The target was a DUF4123 domain-containing protein from Acidihalobacter.

Target sequence: MSDPLADLERLASTHPADALLLIAPADHPLSRRLAASGIRPCADARRLLDHPPPRRYPLVLIAGSLETLSRTAGERLIAALRDIHADTLYCLVDADTWPAPDMAALGLRAVGVYPRAAGRLALYHFDLYDYKRTPDWLNARFWAHPERWDKTRW

Starting minibinder sequence: GIKLLETEPGVKVKAFRYGRSHSFFVIEVPDVDEEEFKRIARKYYRRVKEWARKEYPGKDILFFANYYYDEEDKAYILMVSAIVIRR

Structure prediction before any mutation:
């Protein structure tokens, strides 16, 4: 059984600290783990809707933040990160609050589900270079979007 | 397409390719207790790793693996993602 924090810490170690945007409360366990690597979180996800990041990042991680937003605000934030601010995006979310069909509708694909003492966490991923770099006619005709796996219980 | 050999009764493997950098496996293991499930899961996780090395030769790959028990399906669900690292 893997630990989502250890998995994300391992992922974060594949990038220099200045190439990574972390969106998480300052006291979030992921924020505490990544602090040793010099990564400081953007702790106020609501504020990012009004004052977006000034650049695109090779890696964006968001955790513990979507659950604090209305559905509409969270969807706007994910869309902005997906389209404008991230080359690759990982979202760690409470699976009951943000179920798999909702995340799939936003273009994010499941990486895994982590059953934990306080509910279930799920990790989702989007990679701009996989999606955007394919020519439109290839993307429309030759990318098979995986349908949802045949269960919706994510 | 991916073909992982299914060597246990009732085990079902589904594989999804998300773009060029992410392959996702759902491995459903019914009618076992958790100890037996973990034995089976280690076997299939090794098979996914072996598959990924051939599918993405020379690439750095992160593996994400976890499982849960699905009460509706009465089965353990092992999920494995193989993600090619991008800088």
């Amino acid at each position: 059984m893997s630990d989502p924090l250890a998995d994300l810490e391992r992922l974060a170690s594949t990038h220099p600290a200045d190439a990574l945007l972390l969106i998480a409360p300052a006291d979030h366990p992921l924020s505490r783990r990544l602090a040793a690597s010099g990564i400081r979180p953007c702790a106020d996800a609501r504020r990012l809707l009004d004052h977006p990041p000034p650049r695109r990042y090779p890696l964006v991680l968001i955790a513990g933040s979507l659950e604090t937003l209305s559905r509409t605000a969270g969807e706007r934030l994910i869309a902005a990160l997906r389209d404008i601010h991230a080359d690759t995006l990982y979202c760690l979310v409470d699976a009951d609050t943000w179920p798999a069909p909702d995340m799939a509708a936003l273009g994010l694909r499941a990486v895994g589900v982590y059953p934990r003492a306080a509910g279930r966490l799920a990790l989702y991923h989007f990679d701009l270079y996989d999606y955007k770099r394919t020519p439109d006619w290839l993307n429309a005709r030759f990318w098979a979007h995986p349908e949802r796996w045949d269960k919706t219980r994510w | 397409g991916i073909k992982l050999l299914e060597t246990e009764p009732g085990v079902k493997v589904k594989a999804f390719r998300y773009g060029r950098s992410h392959s996702f496996f759902v491995i459903e293991v019914p009618d076992v207790d958790e100890e037996e499930f973990k034995r089976i899961a280690r076997k299939y996780y090794r098979r996914v790793k072996e598959w990924a090395r051939k599918e993405y030769p020379g690439k750095d790959i992160l593996f994400f693996a976890n499982y849960y028990y699905d009460e509706e399906d009465k089965a353990y669900i092992l999920m494995v993602s193989a993600i090619v690292i991008r800088r």

Every structure and binding effect described here was computed, and nothing was measured.

## Variant 1

We began with R20->N + Y68->G in the starting binder, our first working design. Its loop residue R20 made a backbone hydrogen bond to target D130, and its strand residue Y68 rested against target P115.

Predicted affinity decreased sharply, and the binder could not be placed reliably. Losing the ring against proline may have mattered, but the two replacements could not be separated.

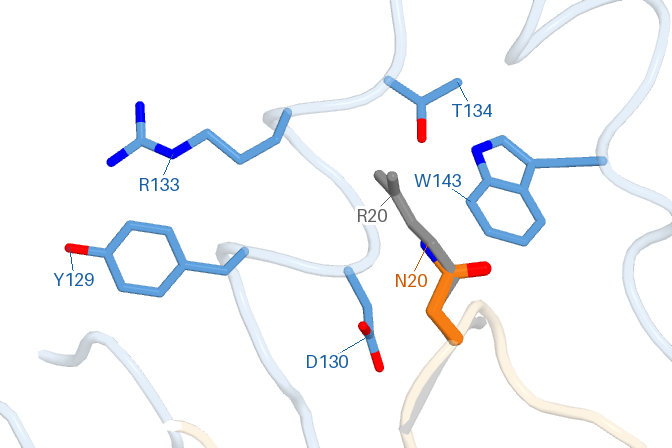
R20->N overlaid on the earlier pose near target D130 and R133, with the old side chain gray, the new one orange and target residues blue. Dashes in these pictures mark polar contacts in a single prediction; the text counts only contacts that most of the models share.

## Variant 2

A65->V + N66->D changed neighbors on the binder's fourth strand. A65 paired its backbone with that of target S2, while N66 touched target Y114.

This variant scored far below the working design, with no dependable pose. Perhaps branched valine crowded the backbone pairing, or aspartate's charge was poorly accommodated beside an aromatic ring.

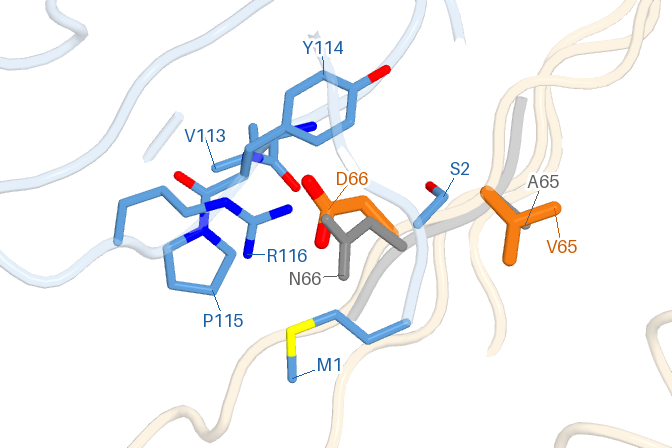
A65->V + N66->D overlaid on the earlier pose near target S2 and Y114.

## Variant 3

Next came S21->R + S81->Y. Binder S21 hydrogen-bonded to target D130 from a loop, and S81, on the fifth strand, lay against target V111 and bonded to its backbone.

The pair was predicted to be severely damaging. No convincing complex emerged, possibly because long side chains could not fit where serines had made close hydrogen bonds.

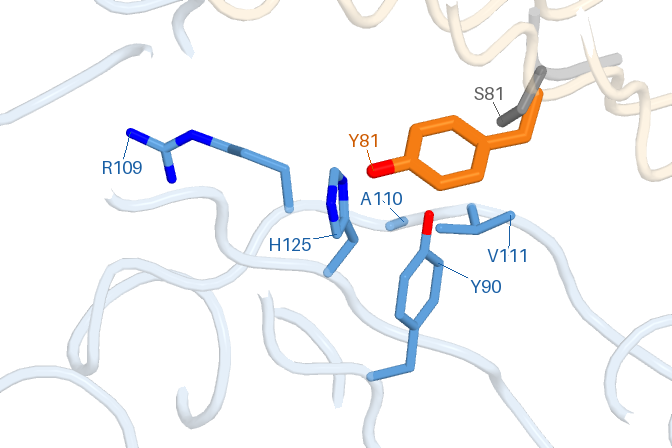
S81->Y overlaid on the earlier pose near target Y90 and V111.

## Variant 4

In F24->V + Y68->G, both original residues were aromatic. Binder F24, on the third strand, covered target A110 and V111, and Y68 met target P115.

The variant was predicted to bind much worse, and its placement was uncertain. Sharing Y68->G with variant 1 cast suspicion on that replacement, since glycine removes packing surface and can loosen a strand.

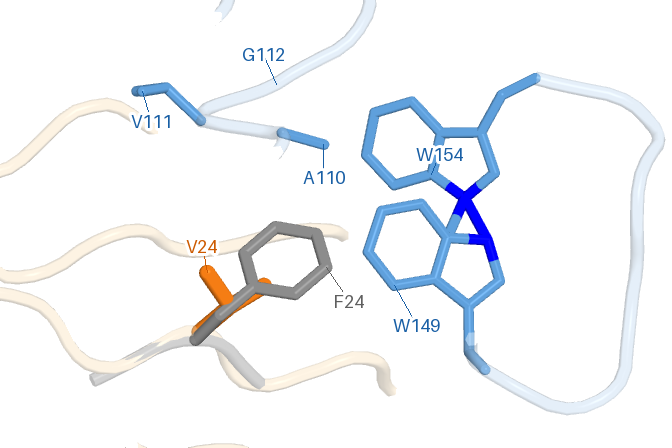
F24->V overlaid on the earlier pose near target A110 and V111.

## Variant 5

F63->Y + N66->M returned to the fourth strand, where F63 made a backbone hydrogen bond to target R10 and N66 contacted target Y114.

Predicted affinity decreased. In a shifted pose, M66 reached target A110, V111, F142 and W149, but Y63 had no stable partner, and binder H22, A65 and Y67 lost contacts. The new hydrophobic packing apparently did not repay those losses.

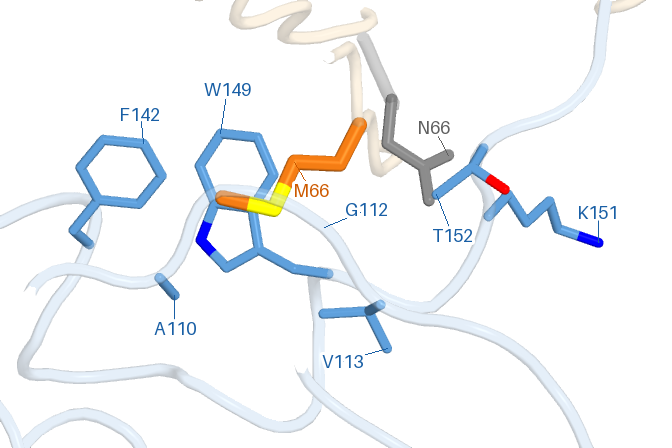
N66->M near target A110, F142 and W149, with the old binder overlaid on the new pose.

## Variant 6

F16->Y + F24->R paired a second-strand position lacking steady target contact with the ring over target A110 and V111.

These replacements were predicted to be tolerated, with essentially no change, and were not kept. The binder moved, Y16 grazed target T152, and R24 touched target A110 and W154 while hydrogen-bonding to the A110 backbone. An aromatic ring at binder position 24 therefore seemed dispensable.

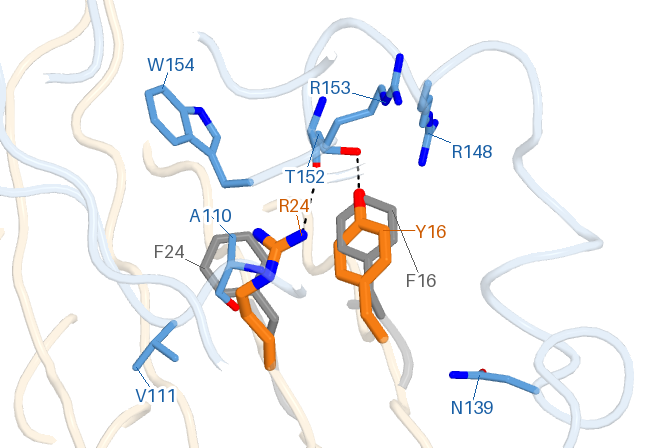
F16->Y + F24->R with target A110, T152 and W154.

## Variant 7

We then came to Y18->Q + G19->R + R86->H. Binder Y18 leaned on target R109, and G19 brushed target D130. Near the binder's end, R86 engaged target H15 and Y129 and formed a salt bridge with D127.

The variant scored below the working design. H86 held no steady contact, Q18 only skimmed target T134, and packing around target V111 thinned as the pose changed. Binder R19 touched target D130 but, like binder R17, approached target R109. Charge repulsion and the missing salt bridge were plausible costs.

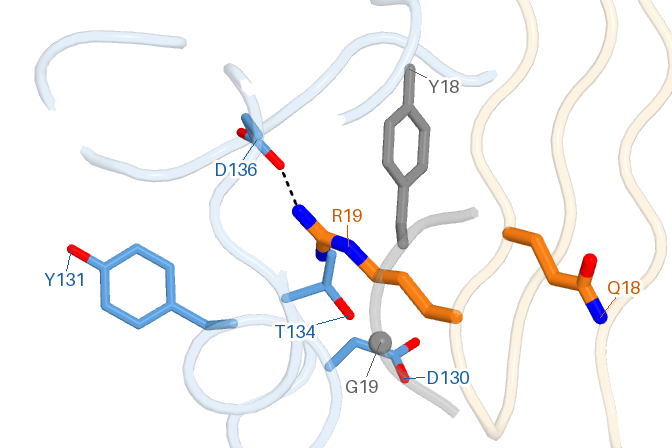
Y18->Q + G19->R near target D130 and T134, with the old binder overlaid on the new pose.

## Variant 8

A65->M + D70->L replaced the alanine paired with target S2 and an aspartate on the same binder strand that had no consistent partner.

The result was predicted to bind worse. The pose shifted, L70 remained unengaged, and M65 only brushed target S2 and D7, without the backbone hydrogen bonds. As with valine, extra bulk here may have held the backbones apart.

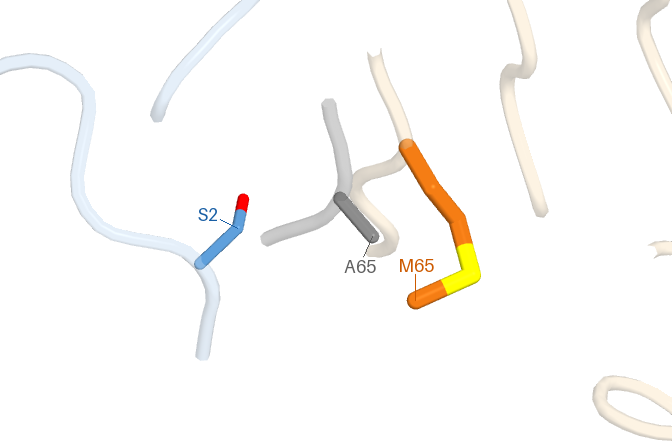
A65->M beside target S2.

## Variant 9

With Y68->A + I83->L, the contacts in question were binder Y68 against target P115, and fifth-strand I83 against target Y90 and V111.

Predicted affinity fell steeply, and no trustworthy pose remained. Shortening Y68 was again a likely cause, although leucine's different branching could have contributed.

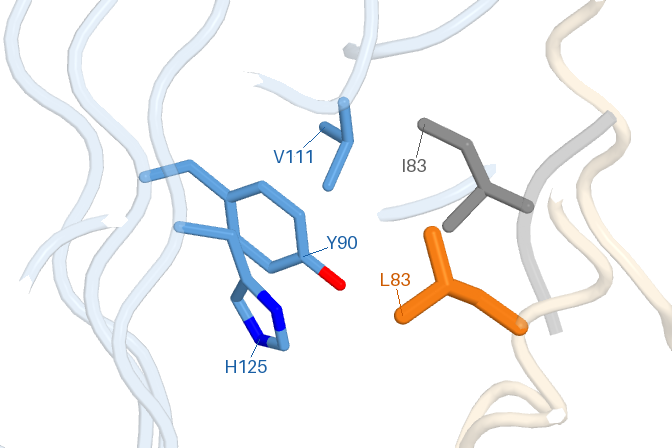
I83->L with target Y90, V111 and H125.

## Variant 10

R20->M + F24->T altered the binder's loop arginine, backbone-bonded to target D130, and the phenylalanine covering target A110 and V111.

Predicted affinity increased, and this became the working design. In an adjusted pose, M20 kept the backbone bond and packed against target Y129 and R133, while binder H22 gained target H125. T24 scarcely reached target V111. Methionine's flexible, uncharged chain plausibly suited the neighborhood of R133 better than another arginine, though neither replacement was tested alone.

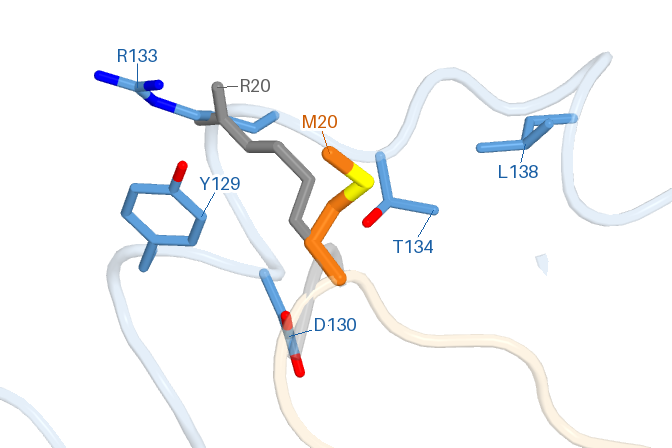
R20->M near target Y129, D130 and R133, with the old binder overlaid on the new pose.

## Variant 11

L62->V + F64->L shortened two fourth-strand side chains. L62 lay against R10 and L11 on a target helix, and F64 against target D7, L11 and L123.

This scored far below the new working design. After a shift, V62 retained only target R10, and L64 only target D7. The smaller residues probably could not reach the target's leucines, leaving that hydrophobic patch poorly covered.

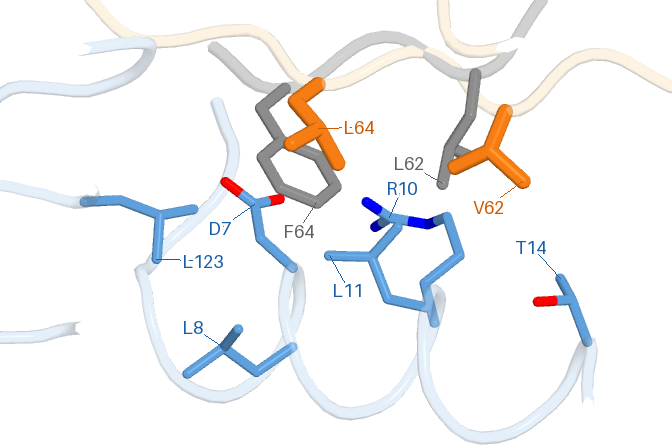
L62->V + F64->L with target D7, R10, L11 and L123.

## Variant 12

In E28->S + F64->Q, binder E28 had no regular target contact from the third strand, whereas F64 sat among target D7, L11 and L123.

The combination was predicted to be highly damaging and gave no reliable pose. Polar glutamine was presumably a poor match for the leucines, consistent with a need for a large hydrophobic residue here.

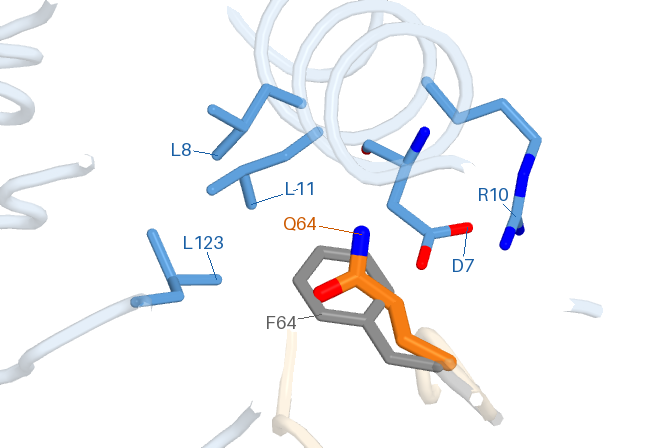
F64->Q overlaid on the earlier pose near target D7, L11 and L123.

## Variant 13

V13->Y + Y68->D + M79->W spanned three binder strands. V13 had no steady partner, Y68 now touched target V113 and P115, and M79 stretched along target V111, G112 and V113.

Predicted affinity went down. With the binder repositioned, Y13 grazed target N139, D68 lost target V113, and W79 lost target V111. Short, charged aspartate and rigid tryptophan may have fitted this nonpolar strand less closely.

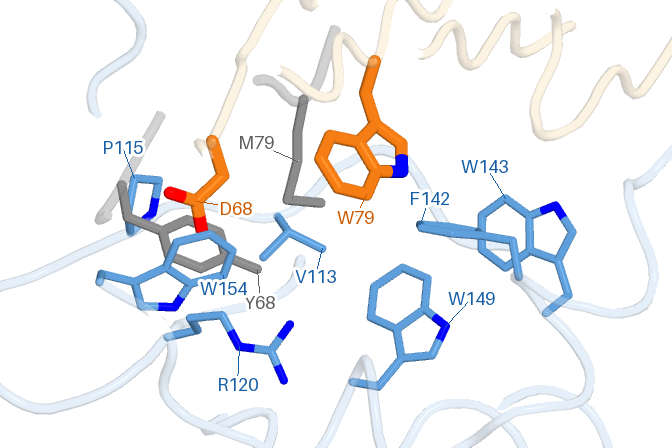
Y68->D + M79->W with target V113, P115 and R120.

## Variant 14

R17->Y + A65->G came next. On the binder's second strand, R17 touched target W149, while A65 by now only skimmed target M1, S2 and D7.

The pair was predicted to be advantageous and was carried forward. In the shifted complex, Y17 packed against target R109, D130 and K132 and hydrogen-bonded to D130. Binder Y18 gained backbone pairing with target R133, and G65 restored it with target S2, although binder N66 lost target Y114. Tyrosine likely secured the target loop while glycine allowed a closer approach, but their shares remained unresolved.

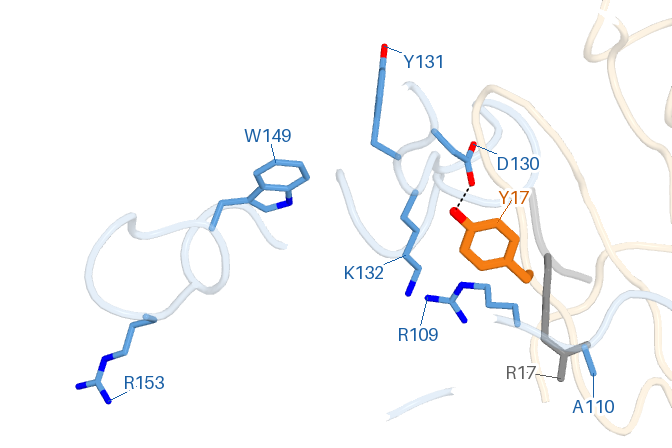
R17->Y with target R109, D130 and K132.

## Variant 15

For P9->E + A15->L + F63->Y, neither loop residue P9 nor second-strand A15 had a lasting target contact. Binder F63 made its backbone bond to target R10.

The variant scored above the working design and replaced it. L15 reached target P135, E9 stayed unengaged, and Y63 kept the backbone bond. As the pose adjusted, binder E55 formed a salt bridge with target R133 and binder N66 recovered target Y114, while some other packing disappeared. Leucine against proline offered a plausible, unisolated explanation. Evidently F63->Y, also present in variant 5, could be accommodated.

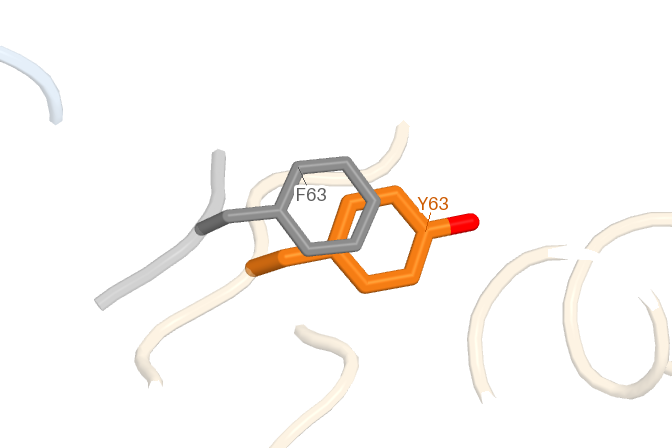
F63->Y, with no target residue near enough to be drawn.

## Variant 16

Y63->W + I83->M changed the binder residue backbone-bonded to target R10 and the isoleucine resting on target V111.

Predicted affinity was about unchanged, so the working design stood. W63 preserved the bond, as might be expected of a backbone contact. In a shifted pose, M83 reached target Y90, V111 and H125, but binder H22 lost H125, suggesting an exchange of packing with little net benefit.

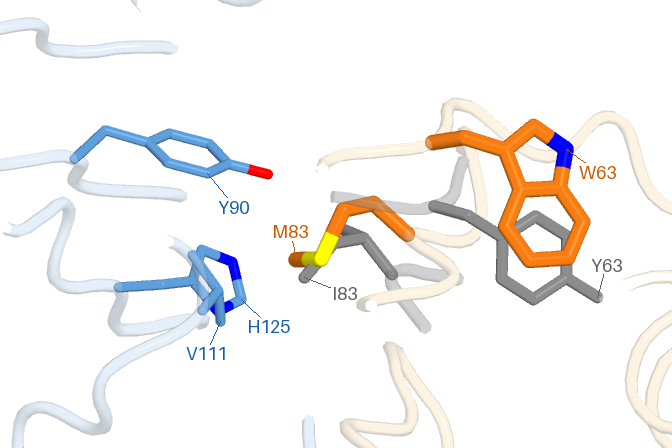
Y63->W + I83->M with target Y90, V111 and H125.

## Variant 17

Y17->K + Y18->F + L62->K involved two regions. Binder Y17 hydrogen-bonded to target D130 and K132, Y18 bonded to target R133 and lay along T134 and P135, and L62 touched target L11.

This variant was predicted to bind far worse and could not be positioned with confidence. Removing both tyrosine hydroxyls may have weakened the hold on the loop, and lysine was probably ill-suited beside target R109 or L11.

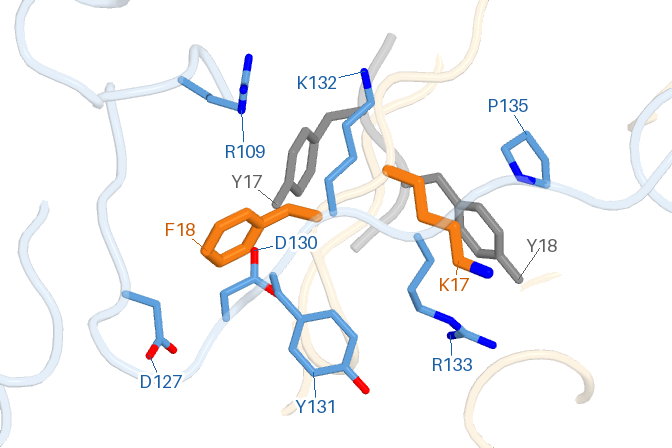
Y17->K + Y18->F overlaid on the earlier pose near target R109, D130 and R133.

## Variant 18

Y17->R + R47->K put arginine back where tyrosine met target R109, D130 and K132, and changed a binder helix residue lying against target W149.

Predicted affinity decreased greatly. The binder shifted, R17 only brushed target N139, K47 had no stable contact, and binder Y18 lost its hold on target R133. Together with variant 17, this suggested that a positive side chain could not substitute for Y17, though R47->K may have shared the cost.

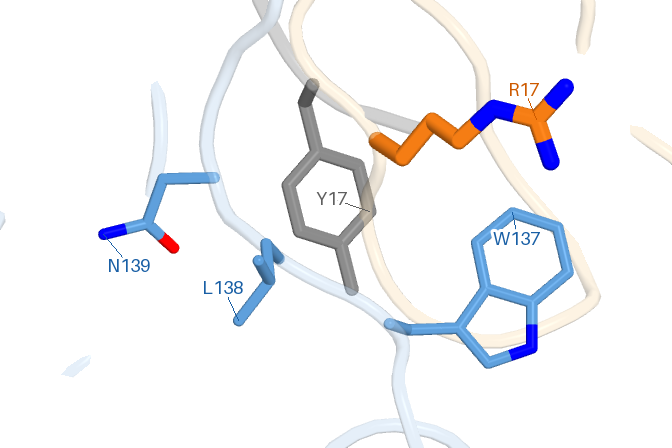
Y17->R near target W137, L138 and N139, with the old binder overlaid on the new pose.

## The final design and the target's preferences

The best design was variant 15, carrying P9->E + A15->L + R17->Y + R20->M + F24->T + F63->Y + A65->G. It was predicted to bind far better than the start, with a confidently modelled interface.

Final sequence: GIKLLETEEGVKVKLFYYGMSHSTFVIEVPDVDEEEFKRIARKYYRRVKEWARKEYPGKDILYFGNYYYDEEDKAYILMVSAIVIRR

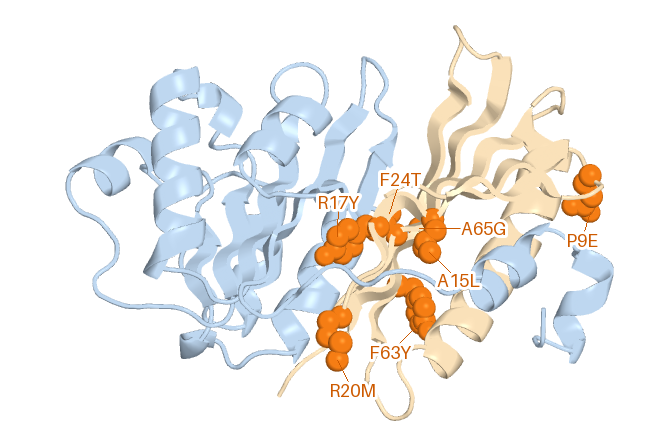
The final complex, with the target pale blue, the binder pale orange and side chains that differ from the start as orange spheres.

Because replacements always came in groups, the preferences at each position remained inferences. Along the target loop from D130 to P135, the predictions favored uncharged binder residues: tyrosines at 17 and 18 for packing and hydrogen bonds, hydrophobic L15 and M20, and a small polar S21. Binder E55 and R86 added salt bridges to target R133 and D127.

Near the target's N terminus, they favored hydrophobic bulk at binder L62 and F64, with glycine at 65 for backbone pairing. Along the target strand around V111 and V113, they favored aromatic Y68, flexible M79, small hydrogen-bonding S81, and isoleucine or methionine at binder position 83. Binder positions 24 and 63 were more permissive.

The predictions disfavored binders that trimmed 62, 64 or 68, enlarged 21, 65 or 81, gave up the R86 salt bridge, or brought positive charge toward target R109.